# Designing a minibinder against L-2-amino-thiazoline-4-carboxylic acid hydrolase

The target is L-2-amino-thiazoline-4-carboxylic acid hydrolase from unclassified Lachnospiraceae, possibly just one domain of it.

Target sequence: MRYGFMGVAMPLVMDKAVYAFLKDYGIEVTAGLKKKIRKEYKEIVGRTQALGKGNSLTKILYIGCYLITFHKAAPDIIDEKCFEGLVRFLCDEMVRRQKEDESAFSEKNIRTREEAAGKSQTSSYEMDWKSTFRRIDKDNYEFTYTKCGLCELGKRENCFHLIKYLCMTDFISFDKGGAKLVRNHTLANGDDYCDFHVSRKKK

Starting binder: GKVDKEELKKFVKENLKATIKAMKNMFGDDDDDDYDFVKEMSGDGFLKKLDDVLKEDDEDYIEESVLEDLEEEVEEAKK

A model of the two together, with the target as the first chain:
Amino acid sequence: MRYGFMGVAMPLVMDKAVYAFLKDYGIEVTAGLKKKIRKEYKEIVGRTQALGKGNSLTKILYIGCYLITFHKAAPDIIDEKCFEGLVRFLCDEMVRRQKEDESAFSEKNIRTREEAAGKSQTSSYEMDWKSTFRRIDKDNYEFTYTKCGLCELGKRENCFHLIKYLCMTDFISFDKGGAKLVRNHTLANGDDYCDFHVSRKKK
Amino acid sequence: GKVDKEELKKFVKENLKATIKAMKNMFGDDDDDDYDFVKEMSGDGFLKKLDDVLKEDDEDYIEESVLEDLEEEVEEAKK
């Protein structure tokens, strides 16, 4: 992917929270460490294949590149345990900051998911998600990934064991969007698919 | 291509409201999602964060694609 405005936007939005966590975890955050992390991030973005123009999952791939960078740049001090702690902290920030709404069941968002699933069947982009979508009724839908761009990123960057932690954010996103997510399988845990069972919350 | 980081900062300062709107469109344009992940930043606070981010590598230049993408997104946000 080109290092474009999305490339700059990740550290602009996330650096304050991430470096605050690393300091609280007990890591000495020096200018040298920050410089090394920024260099690694630019290189990872440069190695990552694009998803094609207008693919809304491109931001997820930049988030993945950004987060795995911290481990990749300093694996001895920002190890797997530290990375899990970082993602859990960011999940806690999402819970604190995100406004609750009904977006998981808005007609626009459901149509967007259904359309994305259809488009994914003919995608030639190696980093693209591949999904199927099924609306069960007005209060329930399901979708299944058989390819995940974050899992592919993890494989290519030798960080696949970190990707399962990124999957935790899905539960928060759906919860804040007025839904209950049930998911029994993930590609990141070595399963053949990710199964998303989404139910509208009772008020 | 490269572009001077000072030129990028100048563009953002001159188009601050449209830049913030462009970032909202990139990250938070869901109908029911009123979270603006940049809404906690004042105009001066945003410019300071941008300067800090751009200084990280000790270089005066950045990929020209950063400014090109931003110019396109700002132009779209003004519509």

Every structure and outcome here comes from comparing computer predictions, and none is measured.

## The binder's central helices

Trial 1. Are T19K, F46M and D58W together good or bad for binding? In the starting binder, our first reference, T19 grazes target F5, F46 rests on target L12, and D58 forms a salt bridge with target K35.

Prediction: Bad, by a wide margin, so the reference stays. The variant has no reliable placement on the target. Losing an aromatic contact or a charge pair could each contribute.

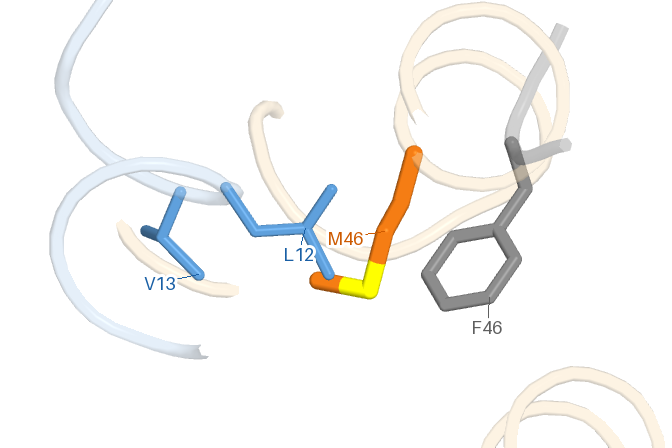
F46M near target L12 and V13, with the old side chain gray, the new one orange and target residues blue. Dashes in these pictures mark polar contacts in a single prediction; the text counts only contacts that most of the models share.

Trial 2. Should we worry about F27V, E40A and K79E? Binder F27 lies against target M6, A9 and M10, E40 pairs with target R97, and K79 has no lasting contact.

Prediction: Yes, binding is expected to worsen greatly, and the swaps are dropped. No dependable complex emerges. Valine may be too short to cover the patch under F27, and alanine cannot pair with arginine.

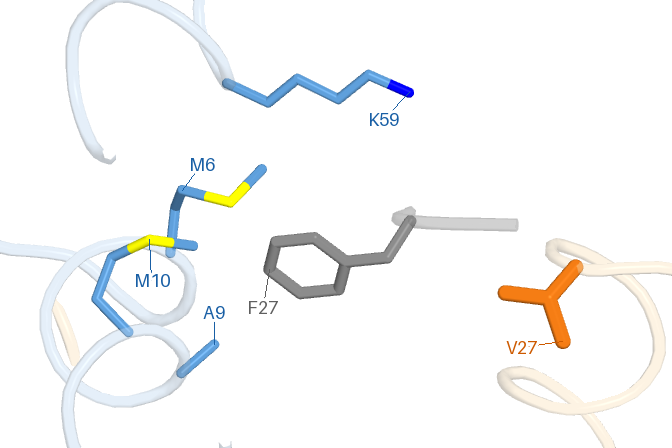
F27V beside target M6, A9, M10 and K59.

Trial 3. Which direction does binding move with M23I, L50F and E63V? Binder M23 touches target F5 and L12, L50 brushes target V8 and L12, and E63 meets target Y3 while pairing with target K42.

Prediction: Steeply downward, leaving the reference unchanged. The binding position becomes uncertain. Branched or bulkier side chains may fit this nonpolar surface poorly, and a salt-bridging charge is removed too.

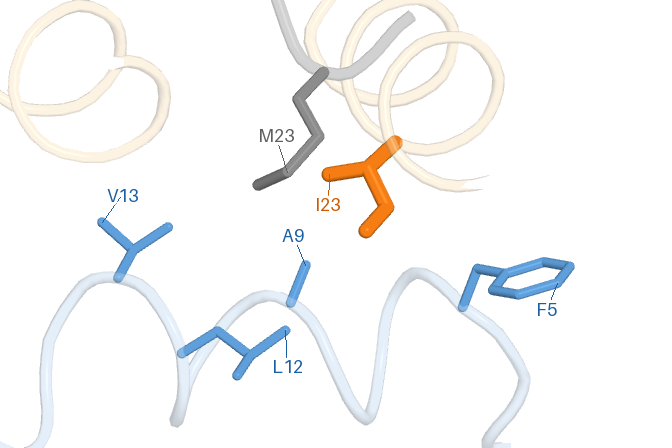
M23I with target F5, A9, L12 and V13.

## The binder's last helix

Trial 4. What is the binding outcome of K49Y, S65N and D69S? Binder K49 sits near the like-charged target K16, and S65 hydrogen-bonds to the backbone of target Y3. Binder D69 pairs with target R2, touches target G4 and F5, and hydrogen-bonds to the latter's backbone.

Prediction: A large reduction, so nothing is kept. With no credible pose to inspect, one guess is that the swaps disrupt the polar grip on the target's first residues.

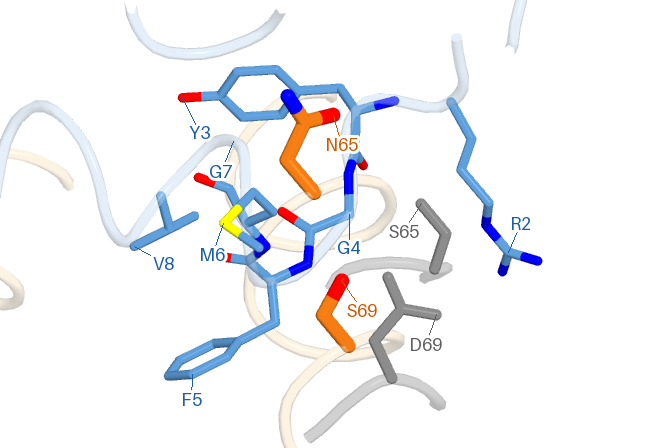
S65N and D69S beside target R2, Y3, G4 and F5.

Trial 5. Is binding preserved, improved or reduced by D32K, S65Y and V66Y? Binder D32 has no stable partner, S65 bonds to target Y3's backbone, and V66 nestles against target Y3, G4, F5 and V8.

Prediction: Sharply reduced, and the reference stands. The variant finds no convincing position. Tyrosines may crowd a place where small side chains approach the target's backbone.

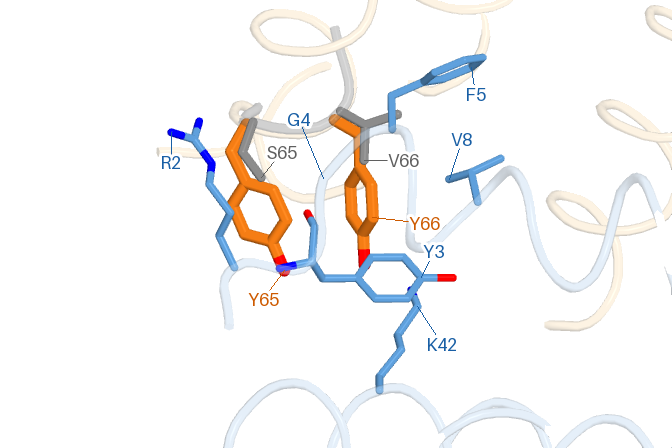
S65Y and V66Y with target Y3, G4, F5 and V8.

## The binder's long loop and fourth helix

Trial 6. Is the D29G, D31N and E56L variant predicted to bind less well than the reference? Binder D29 grazes target K108, and D31 has no regular contact. Binder E56 touches target K34 and pairs with target R38, but lies near the negative target D15.

Prediction: No, it is expected to bind better and becomes the reference. Binder L56 still rests on target K34 and R38, while G29 and N31 make no lasting contact. Binder D57 picks up the salt bridge to R38, though E40 and D58 lose theirs. Leucine plausibly suits the carbon stems of lysine and arginine without repelling target D15.

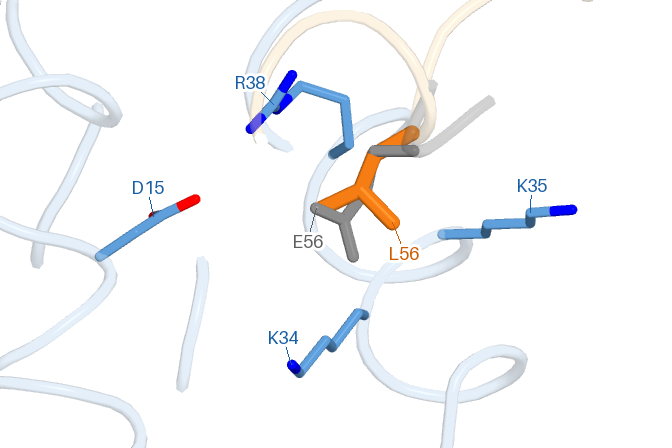
E56L among target D15, K34, K35 and R38.

Trial 7. Good or bad for binding: D30Y, Y35S and S65Y? Binder D30 and Y35 have no consistent target contact, while S65 starts the last helix beside target Y3.

Prediction: Very bad, and the swaps are discarded. No trustworthy pose forms. Every variant replacing S65 has fared poorly, suggesting a need for something small there, although other swaps always come with it.

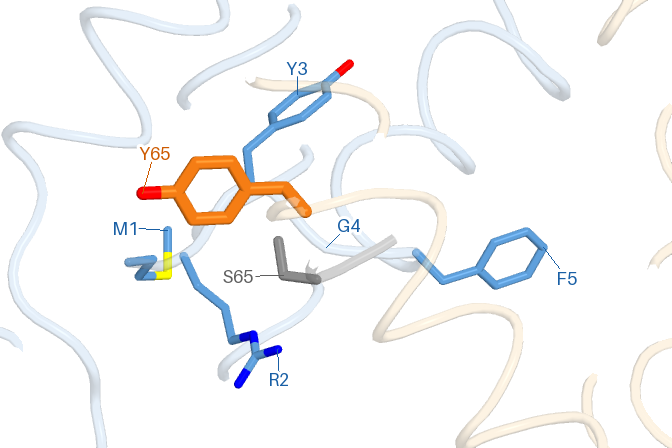
S65Y near target R2, Y3 and G4.

Trial 8. Are D32Y, L56F and I62V cause for concern? Binder D32 has no steady partner, L56 leans on target K34 and R38, and I62 brushes target V8.

Prediction: Yes, modelled binding worsens, so the trial 6 design remains the reference. Binder F56 keeps leucine's partners, Y32 only grazes target Q98, and V62 loses touch. Binder D58 regains its salt bridge, but packing slips between binder M26 and target A9, and between binder D57 and target R38. The contacts offer no clear explanation.

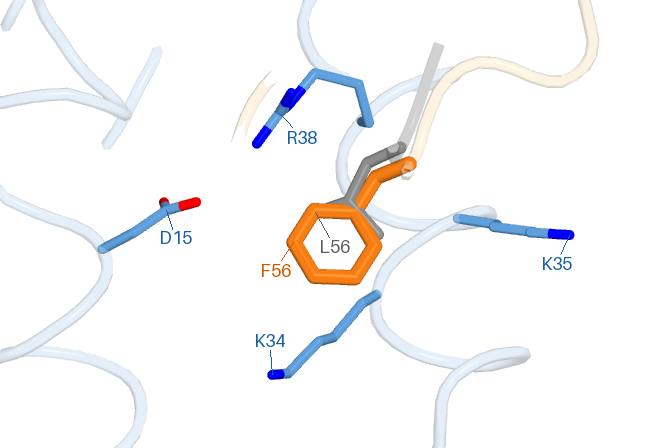
L56F among target D15, K34, K35 and R38.

## Around target L12 and F5

Trial 9. Which way does binding move with F46I, K49R and E73Y? Binder F46 and K49 both rest on target L12, while E73 makes no lasting contact.

Prediction: Upward, giving a new reference. Binder I46 and R49 stay on target L12, R49 adds hydrogen bonds to the backbone of target L12 and V13, and Y73 settles against target F5. Arginine's hydrogen-bonding head and the new aromatic contact probably outweigh the packing lost at target A9, though neither is tested alone.

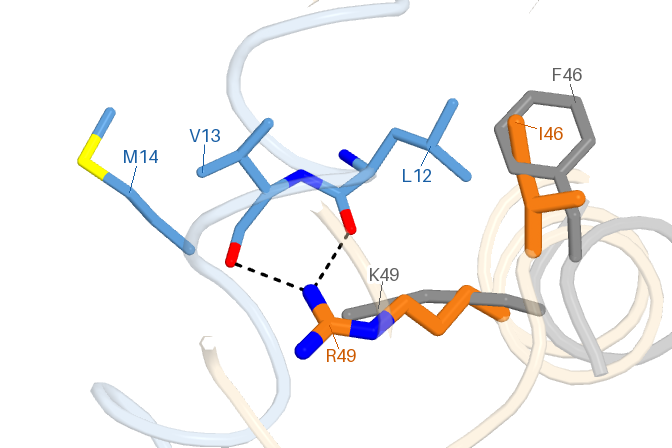
K49R and F46I beside target L12, V13 and M14.

Trial 10. What happens to binding with R49N, E63D and Y73E? Binder R49 bonds to the backbone of target L12 and V13, E63 contacts target Y3 and K42, and Y73 covers target F5.

Prediction: A large reduction, and the reference holds. The complex can no longer be modelled reliably. Asparagine and aspartate may be too short to reach the old partners, and glutamate offers no ring for target F5.

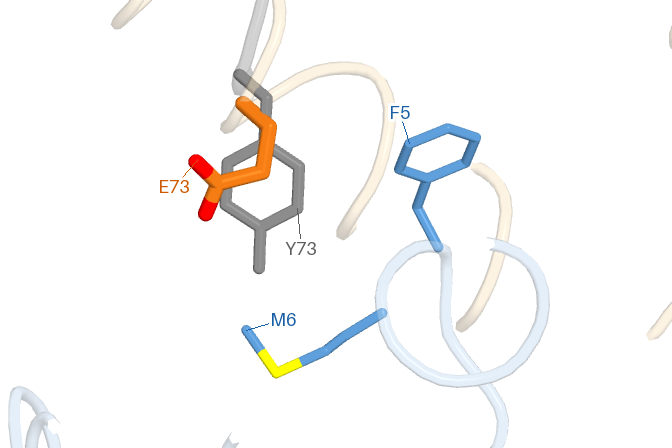
Y73E near target F5 and M6.

## The binder's third helix and its surroundings

Trial 11. Do D34L, G45E and K55A preserve, improve or reduce binding? In the reference, binder D34 and G45 have no stable contacts, and K55 skims target K35.

Prediction: They improve it and are carried forward. Binder L34 tucks against target M10, M14 and I63, E45 pairs with target K16, and A55 still skims target K35. Binder D33 gains target M94 and S173, and D36 gains target Q98. Leucine likely fills a greasy site that aspartate cannot use, but the new charge pair may also help.

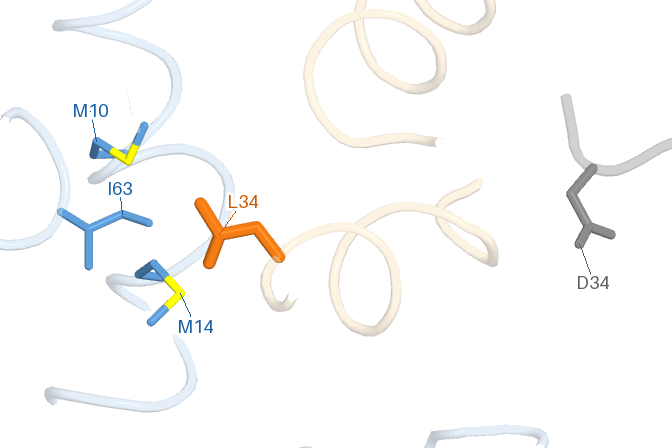
D34L with target M10, M14 and I63.

Trial 12. Is the D33F, D36L and E59D variant predicted to bind less well than the reference? Binder D33 touches target M94 and hydrogen-bonds to target S173. Binder D36 lies on target R97 and Q98 and pairs with target K176, while E59 has no regular partner.

Prediction: No, about as well, so the reference is retained. Binder F33 spreads over target E93, M94 and Q98, L36 stays on target R97 and Q98, and D59 remains unengaged. New packing and hydrogen bonds from binder F27 and N31 may merely offset the lost polar bonds and lost packing, including binder F37's on target E93.

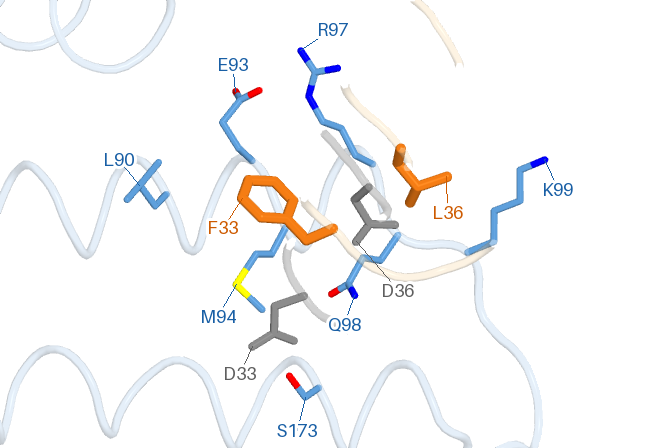
D33F and D36L near target E93, M94, R97 and Q98.

Trial 13. Are M41F, R49D and V53F good or bad for binding? Binder M41 touches target V13, and R49 bonds to the backbone of target L12 and V13, close to target K16. Binder V53 sits on target P11 and L12, with a backbone hydrogen bond to target R38.

Prediction: Decidedly bad, and none is kept. The binder shifts. Its F41 still touches target V13, F53 meets target V8, P11 and R38, and D49 only grazes target L12. Aspartate cannot donate arginine's hydrogen bonds, and the added rings may push the binder out of position.

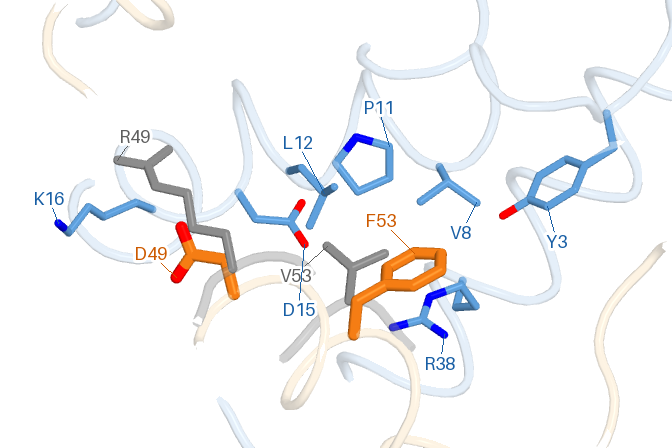
V53F and R49D with target V8, P11, L12, K16 and R38.

Trial 14. Should we be uneasy about D30T, D57S and I62P? Binder D30 touches target S103 and hydrogen-bonds to target N109, near the like-charged target D101. Binder D57 pairs with target R38 and K42, and I62 brushes target V8 and K42.

Prediction: Yes, computed binding falls steeply, and the reference stays. The pose moves, none of the new residues holds a contact, and binder D58 loses target K35. Removing an acid from this positive patch is a plausible cause, as is proline distorting the binder's strand.

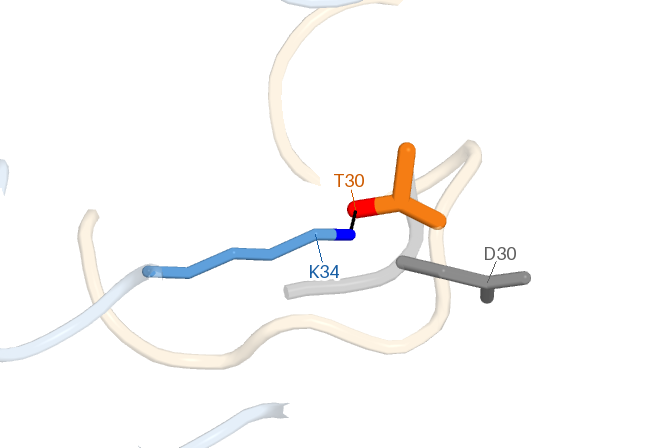
D30T, shown with target K34.

Trial 15. Where does binding go with D33F, D36L and F37L? Binder D33 contacts target M94 and S173, D36 contacts target R97, Q98 and K176, and F37 lies across target V13, E93, M94 and R97.

Prediction: Upward, and the swaps are kept. Binder F33 covers target E93, M94 and R97, L36 rests on target R97 and Q98, and L37 retains target V13 and R97. Binder F27 and N31 gain hydrogen bonds, as in trial 12. That trial has F37 and E59D and yields no gain, so the smaller L37 may let F33 settle better, though position 59 also differs.

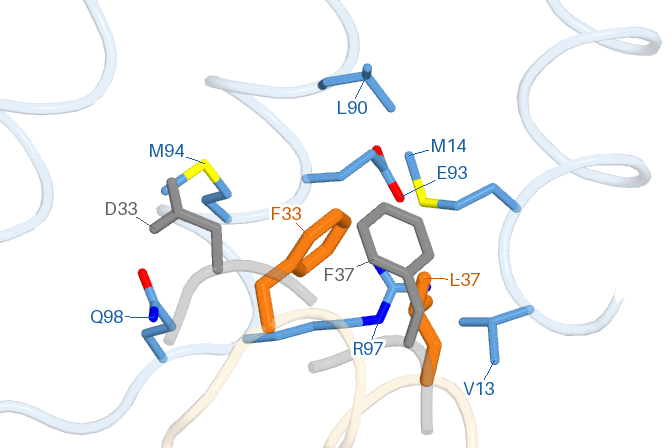
D33F and F37L with target V13, E93, M94 and R97.

## What the predictions favor

The best design is that of trial 15, which combines the swaps of trials 6, 9, 11 and 15. It is predicted to bind far better than the start, with a confidently modelled interface.

Final binder: GKVDKEELKKFVKENLKATIKAMKNMFGGDNDFLYLLVKEMSGDEILKRLDDVLALDDEDYIEESVLEDLEEYVEEAKK

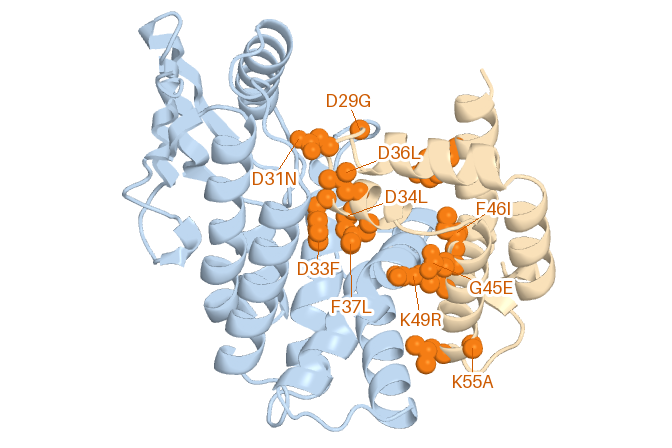
The final complex, with the target pale blue, the binder pale orange and side chains that differ from the start as orange spheres.

Since swaps come in groups, the preferences at single positions are inferences. The predictions favor broad nonpolar coverage of the target's first helix, from F5 to M14. Binder M23, M26, F27, L34, V53, V66 and Y73 supply much of it. They also favor phenylalanine at binder 33 with leucines at 36 and 37, facing target M94, R97 and their neighbours, and leucine at binder 56 against target K34 and R38.

Around that core, the modelled interface uses arginine at binder 49 to reach the target's backbone. It keeps acids at binder 57, 58 and 63 for target K35 and K42, and at 68 and 69 for target R2.

The changes to avoid are those found in variants predicted to bind worse: shortening binder F27 or R49, removing the acids at 57, 58, 63 or 69, and placing bulky rings at 53, 56, 65 or 66.